# Side-chain swaps in a minibinder against DNA recombination-mediator protein A

The target is DNA recombination-mediator protein A from Actinomycetes, possibly a single domain of it.

Target sequence: MRFGVTGHRTLPPVVAGHAADHWRRMLPSGAGLHGVSSLADGADQLFAACVLAAGGTLEAVLPCADYACSLPEDGSRARFHDLLRASATVLTMPYAEPSDQAFLAAGQALVDRCDHLFAVWDGLPARGLGGTADVVAYARARGRPVTVLWIDGVIRD

Starting binder sequence: SKEELKRIYKIVHELFEEFDKYYQKFVRDYLKNKDEDSKEELEFYSEIYFKFLDFFRLLIKLIAAN

Modelled complex:
């Protein structure tokens, strides 16, 4: 089976721990595990790291050619490059630069390539196009199982 | 069969999604009250949560093997 991720770029530590624990217990170890991520900060990188730690295969779905520059220059950009280097396959959407349309296209392509979507998401509506809520809505419309990973009552920021 | 296993997976997922709504309520109640009764209830439902995850792991392995 193929597992995709979407979610917030900033995660409360208790939510990040919950998601990581969920994945460690549910996902089998070894080469039969396939994970799909856009490698954004937060949920995407956390899931990608969990898939690789379990000995799984990582597929990257990037919104655009010039995606890395949209990530903070803190540790996030370095982690993106490490995870991308560890990815077995890379799909880049046909956009040159970051945009809400590019993010939505990547999210939809990710859903189309997975059997089950994990959403590290507080359940609230998107504040802009291509957010976590839009990707979850797309997955549900296509009959993909969606697991929301959050701790009720925990504030996103 | 693989098709039957995938159907079982989707059914178990739907049950898990309904269970998780109650699980989140018990987490919230424990964080608010922090008494022994709410702790014991959360521990009971956490055991059920982990059994769902163990069953998903088994189903994923069986689907991959067929």
């Amino acid at each position: 089976m193929r597992f995709g991720v979407t979610g917030h770029r900033t995660l409360p530590p208790v939510v990040a721990g919950h998601a990581a624990d969920h994945w460690r217990r549910m996902l089998p170890s070894g080469a039969g595990l396939h994970g799909v991520s856009s490698l954004a900060d937060g949920a995407d990188q956390l899931f990608a790291a969990c898939v690789l730690a379990a000995g799984g295969t990582l597929e990257a779905v990037l919104p655009c050619a010039d995606y890395a520059c949209s990530l903070p220059e803190d540790g996030s950009r370095a982690r993106f490059h490490d995870l991308l280097r560890a990815s077995a396959t890379v799909l880049t959407m046909p956009y040159a630069e970051p945009s809400d349309q590019a993010f939505l296209a990547a999210g939809q392509a990710l859903v189309d390539r997975c059997d089950h979507l994990f959403a590290v998401w507080d359940g609230l509506p998107a504040r802009g196009l291509g957010g976590t809520a839009d990707v979850v809505a797309y997955a549900r419309a296509r009959g993909r199982p969606v697991t929301v990973l959050w701790i009720d009552g925990v504030i996103r920021d | 069969s693989k098709e039957e296993l995938k159907r079982i997976y989707k059914i178990v997922h739907e049950l898990f999604e309904e269970f998780d709504k109650y699980y989140q309520k018990f987490v919230r109640d424990y964080l608010k009250n922090k008494d022994e009764d709410s702790k014991e209830e959360l521990e009971f439902y956490s055991e059920i949560y982990f059994k769902f995850l163990d069953f998903f792991r088994l189903l994923i392995k069986l689907i991959a093997a067929n």

All structures and outcomes are computed rather than measured, with each effect drawn from a comparison of predicted interfaces.

## 1. Y49P

Tyr49, in the binder's second helix, packs against target His22 and hydrogen-bonds to it. In the Y49P variant, predicted binding is far weaker than in the starting design, which remains the baseline. The model finds no reliable placement for the variant. Proline removes both the ring and the hydroxyl, and probably distorts the helix too.

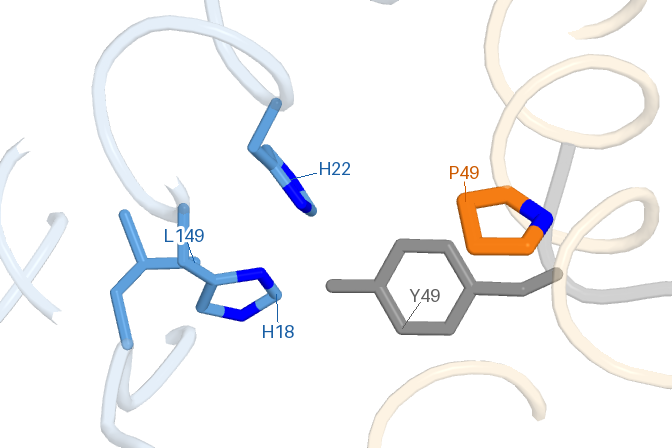
Y49P laid onto the earlier pose near target His18, His22 and Leu149, with the old side chain gray, the new one orange and target residues blue. Each close-up shows one of several predicted models, with close polar atoms joined by dashes; the description keeps to bonds found in a majority of the models.

## 2. V27L

Val27, in the binder's first helix, only grazes target Ile151. Variant V27L behaves as an improved binder in the model and becomes the baseline. Leucine packs against Ile151, suggesting that its extra length closes a gap to this hydrophobic loop residue.

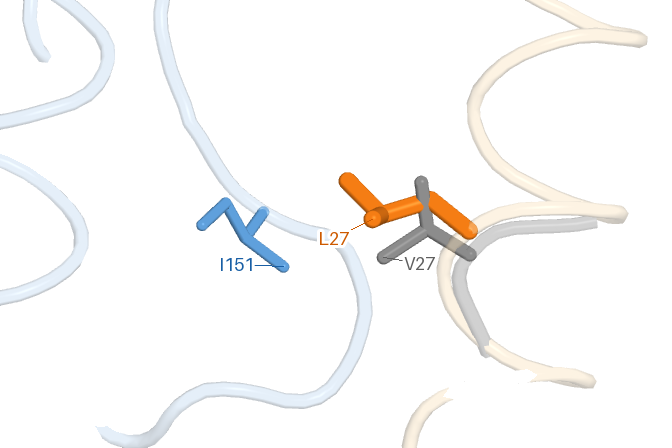
V27L beside target Ile151.

## 3. R57K

Binder Arg57, in the second helix, hydrogen-bonds to the backbone of target Arg24, Arg25 and Leu27 and packs against target Met26, Leu27 and Pro28. The R57K swap is predicted to hurt and is dropped.

Lysine keeps the packing but only the hydrogen bond to Arg25, while binder His13 gains contact with target Thr147. Arginine's branched tip probably reaches more backbone carbonyls at the end of this target helix than a single amine can.

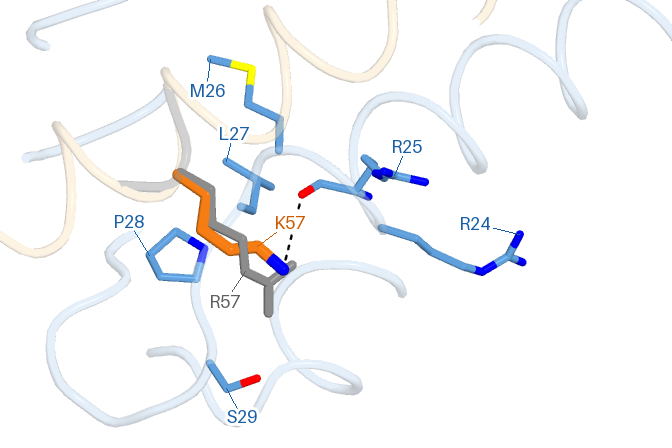
R57K beside target residues Arg24 through Ser29.

## 4. Y9G, F16A and L27V

These swaps all lie in the binder's first helix. Tyr9 packs against target Met1 and His116 and hydrogen-bonds to the latter, Phe16 rests on target His22, and Leu27 on target Ile151. Modelled binding is much weaker than in the baseline, which stands.

No dependable pose emerges. Shrinking three contacting side chains likely removes too much packing, although this design cannot apportion the loss.

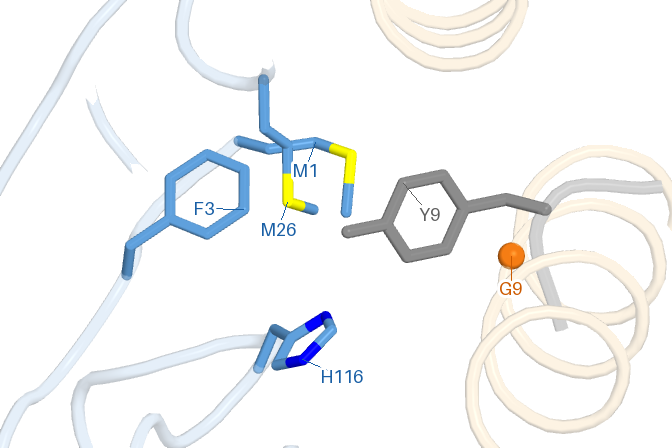
Y9G laid onto the earlier pose near target Met1, Phe3, Met26 and His116.

## 5. F50Y

Phe50, in the binder's second helix, lies against target Arg25. Variant F50Y is predicted to be a better binder and is carried forward. Tyrosine packs against the same arginine and adds no new contact, so the contacts do not explain the gain.

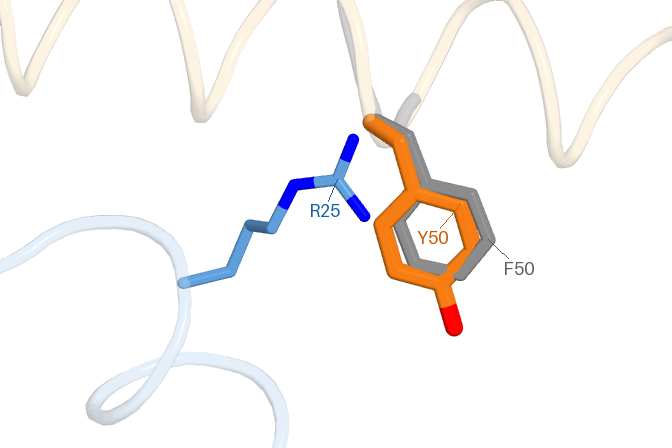
F50Y beside target Arg25.

## 6. R28G

Binder Arg28, in the first helix, forms a salt bridge with target Asp152. In the model, the R28G swap helps, and it joins the baseline.

Glycine only brushes target Ile151 and Asp152, but binder Gln24 rearranges. It gives up packing on Asp152 and hydrogen bonds to the backbone of target Trp150 and Asp152. Instead it bonds to the backbone of target Val148, packs against Trp150 and makes a backbone-to-backbone hydrogen bond with Asp152. Removing the side chain may let this loop settle into a fit worth more than the salt bridge.

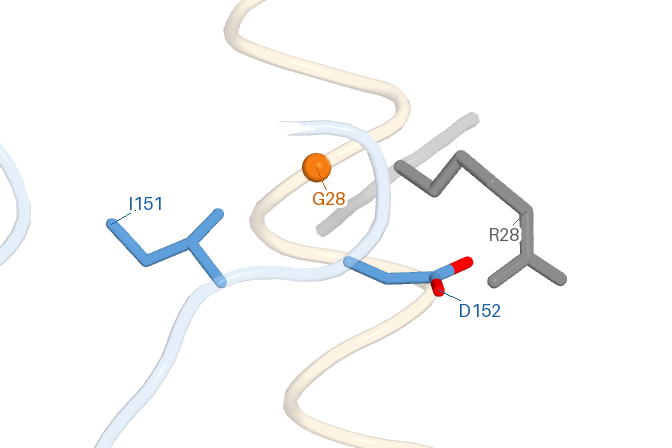
R28G beside target Ile151 and Asp152.

## 7. L27V, G28K and Y50F

In the baseline, binder Leu27 packs against target His18 and Ile151, Gly28 skims target Ile151 and Asp152, and Tyr50 lies on target Arg25. With all three swapped, computed binding is weaker, and the design is set aside.

Val27 hardly reaches Ile151, Lys28 forms no salt bridge with Asp152, and Phe50 keeps the Arg25 contact. Binder Gln24 returns to its earlier arrangement. The poorer fit at the loop is a plausible cause, but no single swap is isolated.

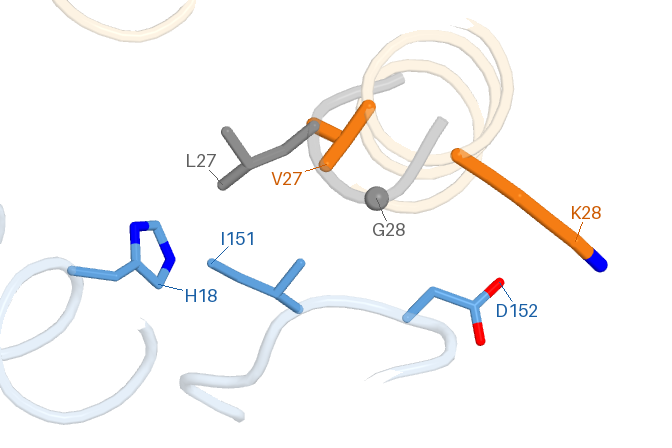
L27V and G28K beside target His18, Ile151 and Asp152.

## 8. A64N

Ala64, near the end of the binder's second helix, has no consistent contact with the target. Variant A64N is modelled as roughly equivalent to the baseline and is not adopted. Asparagine hydrogen-bonds to the backbone of target Met1 and Gly32. Such peripheral bonds may do little more than replace bonds to water.

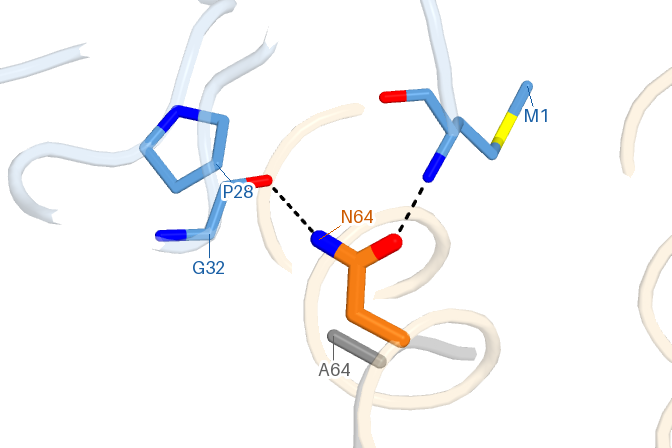
A64N beside target Met1, Pro28 and Gly32.

## 9. F26A

Binder Phe26, in the first helix, makes no lasting target contact. The F26A swap has almost no predicted effect, and the baseline keeps phenylalanine.

Alanine also stays clear of the target. Binder Gln24 loses its packing on target Trp150 and its backbone bond with target Asp152, but keeps the bond to target Val148. The two lost contacts therefore appear dispensable here.

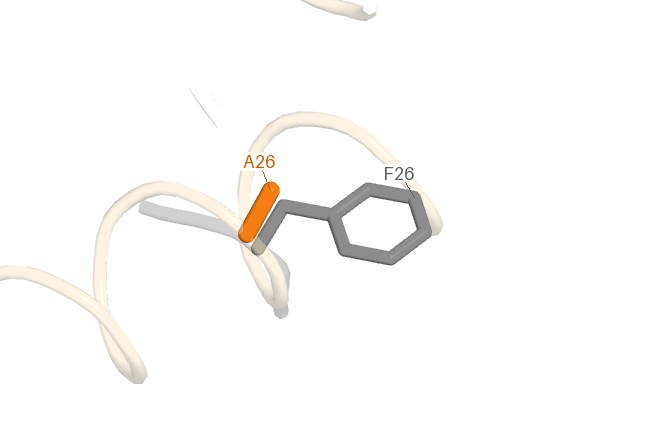
F26A, with no target residue close enough to be drawn.

## 10. Y49F

Binder Tyr49 engages target His22 through both its ring and its hydroxyl. In the Y49F variant, predicted binding is far weaker than in the baseline, so tyrosine stays.

The model cannot place this variant with confidence. Phenylalanine lacks only the hydroxyl, which points to the His22 hydrogen bond as an anchor. Proline at this position lacks that bond as well.

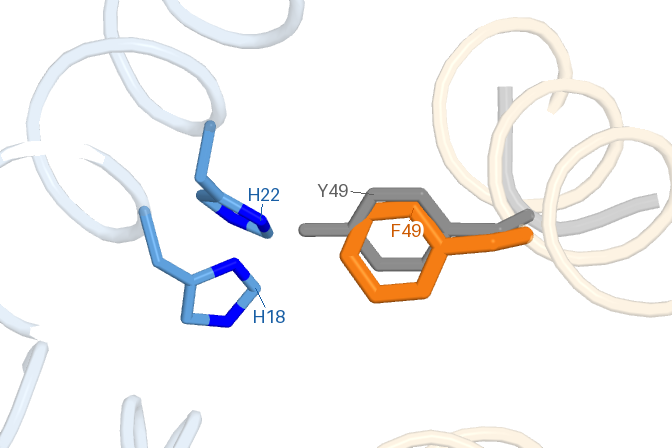
Y49F beside target His18 and His22.

## 11. E17K

Glu17, in the binder's first helix, lightly touches target Arg140 and Val146. Variant E17K behaves as a compromised binder in the model and is discarded.

Lysine retains only the faint Val146 contact, and binder Tyr49 loses its packing on target His22. Reversing the charge near Arg140 may turn a mild attraction into repulsion.

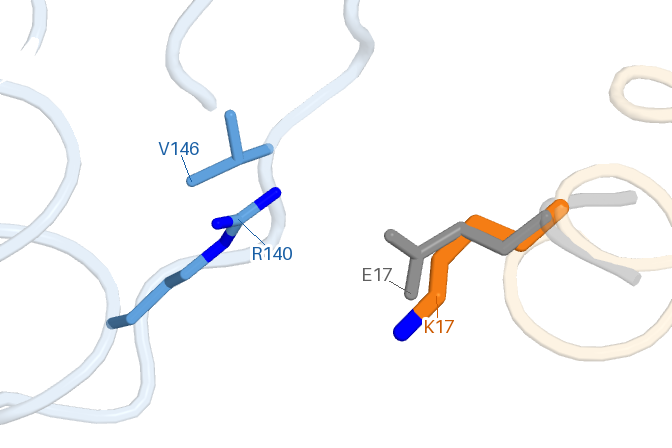
E17K beside target Arg140 and Val146.

## 12. L53Y

Leu53, in the binder's second helix, nestles among target His22, Arg25 and Met26. The L53Y swap is predicted to hurt severely, and leucine is retained. No reliable pose is found. The space against this target helix is probably too tight for a large, rigid ring with a polar tip.

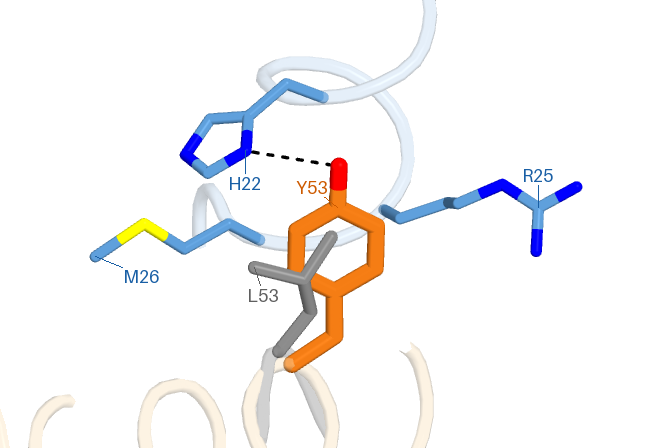
L53Y beside target His22, Arg25 and Met26.

## 13. L27V

Binder Leu27, which spans target His18 and Ile151, is now swapped alone. With L27V, modelled binding is much weaker than in the baseline, which is unchanged.

Valine still packs against Ile151 but loses His18. Binder Gln24 also loses its contacts with target Val148 and Asp152, and trades packing on target Trp150 for a bond to its backbone. Leucine's reach seems to support the fit of this whole region, consistent with design 2.

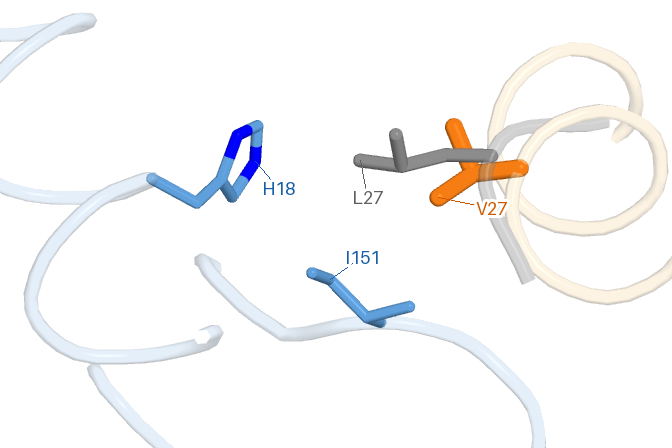
L27V beside target His18 and Ile151.

## 14. Y23H, R57K and A64N

Binder Tyr23, in the first helix, grazes target His18. Binder Arg57 bonds to the backbone of target Arg24, Arg25 and Leu27, while Ala64 has no regular target partner. The variant with all three swaps is predicted to be an improved binder and becomes the baseline.

His23 still only grazes His18. Lys57 keeps its packing and the Arg25 bond, and Asn64 bonds to the backbone of target Met1 and Gly32. Individually, R57K is unfavorable in the model, A64N is neutral and Y23H is untested. The gain belongs to the combination, and the contacts do not account for it.

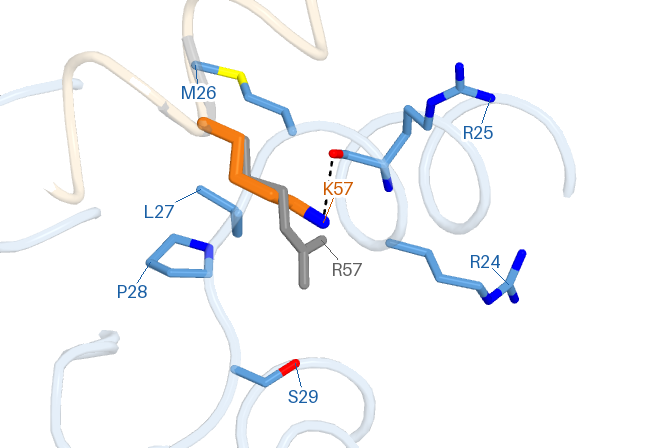
R57K beside target residues Arg24 through Ser29.

## 15. H13N, L27V and I60F

In the binder's first helix, His13 packs against target Pro145 and Val146 and bonds to the Val146 backbone, while Leu27 meets target His18 and Ile151. Ile60, in the second helix, sits against target Phe3, Met26 and Pro28. Together the swaps are predicted to hurt badly, and none is kept.

Asn13 loses the hydrogen bond and makes only glancing contacts, and Val27 loses His18. Phe60 adds target Met1, but binder Phe56, Lys57 and Lys61 lose contacts with target Met26, Arg25 and Pro28, respectively. The larger ring may push the second helix away. However, L27V alone is very costly in design 13, so the other swaps cannot be judged separately.

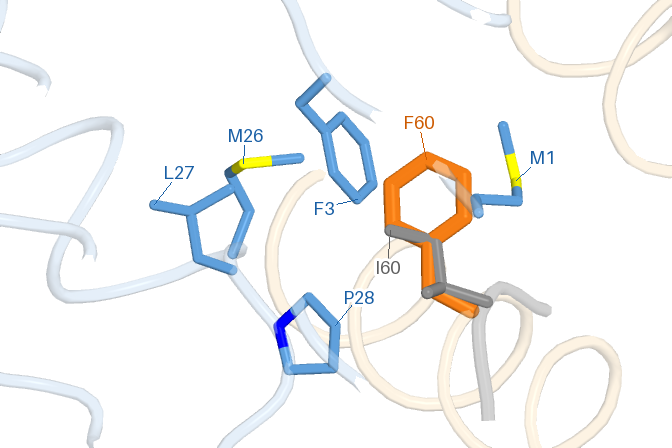
I60F beside target Met1, Phe3, Met26, Leu27 and Pro28.

## 16. Y50F

In the current baseline, binder Tyr50 packs against target Arg25 and also hydrogen-bonds to target Asp21. In the Y50F variant, predicted binding is about as strong as in the baseline, which keeps tyrosine.

Phenylalanine preserves the packing and loses the hydrogen bond. The hydroxyl appears to add little here, so its benefit in design 5 may depend on the surrounding sequence.

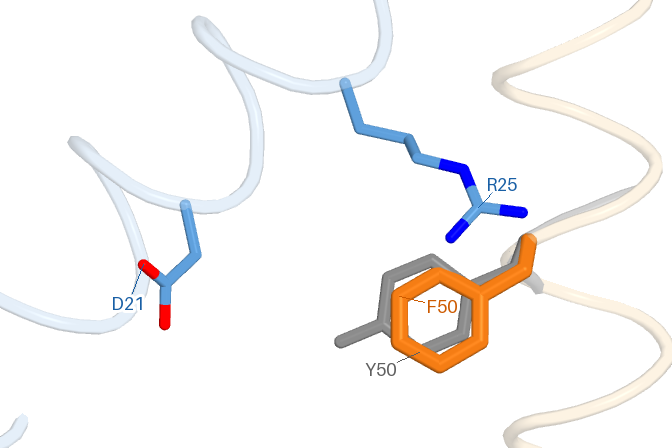
Y50F beside target Asp21 and Arg25.

## 17. G28P

Binder Gly28 makes only slight contact with target Ile151 and Asp152. Variant G28P is modelled as a severely compromised binder and is not carried forward.

Proline packs against both residues, but binder Gln24 loses its bond to target Val148 and reverts to bonding with the backbone of target Trp150 and Asp152. That arrangement also accompanies arginine and lysine at position 28, suggesting that a side chain here hinders the loop's preferred fit. Proline may additionally strain the helix.

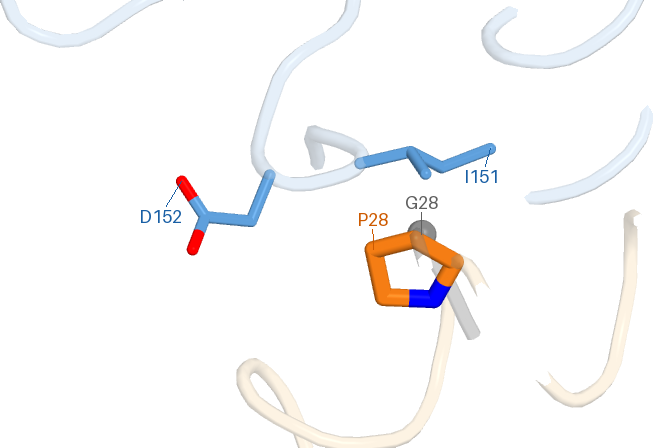
G28P beside target Ile151 and Asp152.

## What the predictions favor

The best design overall is design 14, which carries Y23H, V27L, R28G, F50Y, R57K and A64N. It has a confidently modelled interface and is predicted to bind far better than the starting design.

Final binder sequence: SKEELKRIYKIVHELFEEFDKYHQKFLGDYLKNKDEDSKEELEFYSEIYYKFLDFFKLLIKLINAN

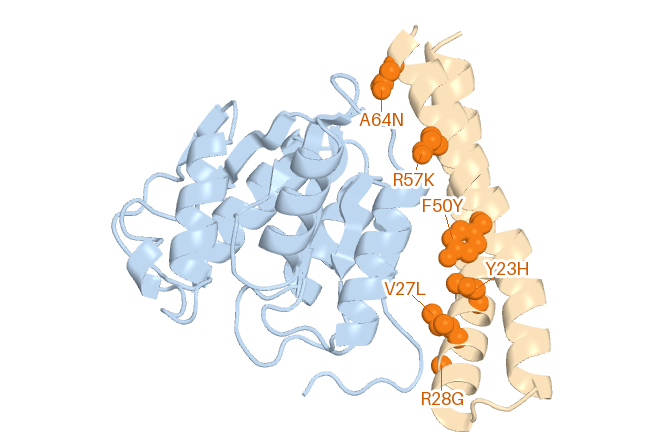
The final complex, with the target pale blue, the binder pale orange and side chains that differ from the start as orange spheres.

Against the target helix bearing His22, Arg25 and Met26, the predictions favor binder Tyr49 with its hydroxyl and a compact hydrophobic leucine at 53. Either tyrosine or phenylalanine serves at 50 in the final sequence. Position 57 suits a long, basic hydrogen-bond donor, with arginine preferred in the single comparison and lysine accepted alongside Y23H and A64N.

At the target loop around Ile151, the predictions favor leucine at binder position 27 and glycine at 28, with Gln24 bonding to the target's Val148 backbone. Near target Arg140, they prefer glutamate to lysine at binder position 17.

Binder Tyr9, His13, Phe16 and Ile60 supply further packing, and Asp54 forms a salt bridge with target Arg25, though none is tested alone.

The predictions argue most strongly against proline at binder positions 28 and 49, losing the Tyr49 hydroxyl, a bulky tyrosine at 53 and shortening Leu27 to valine.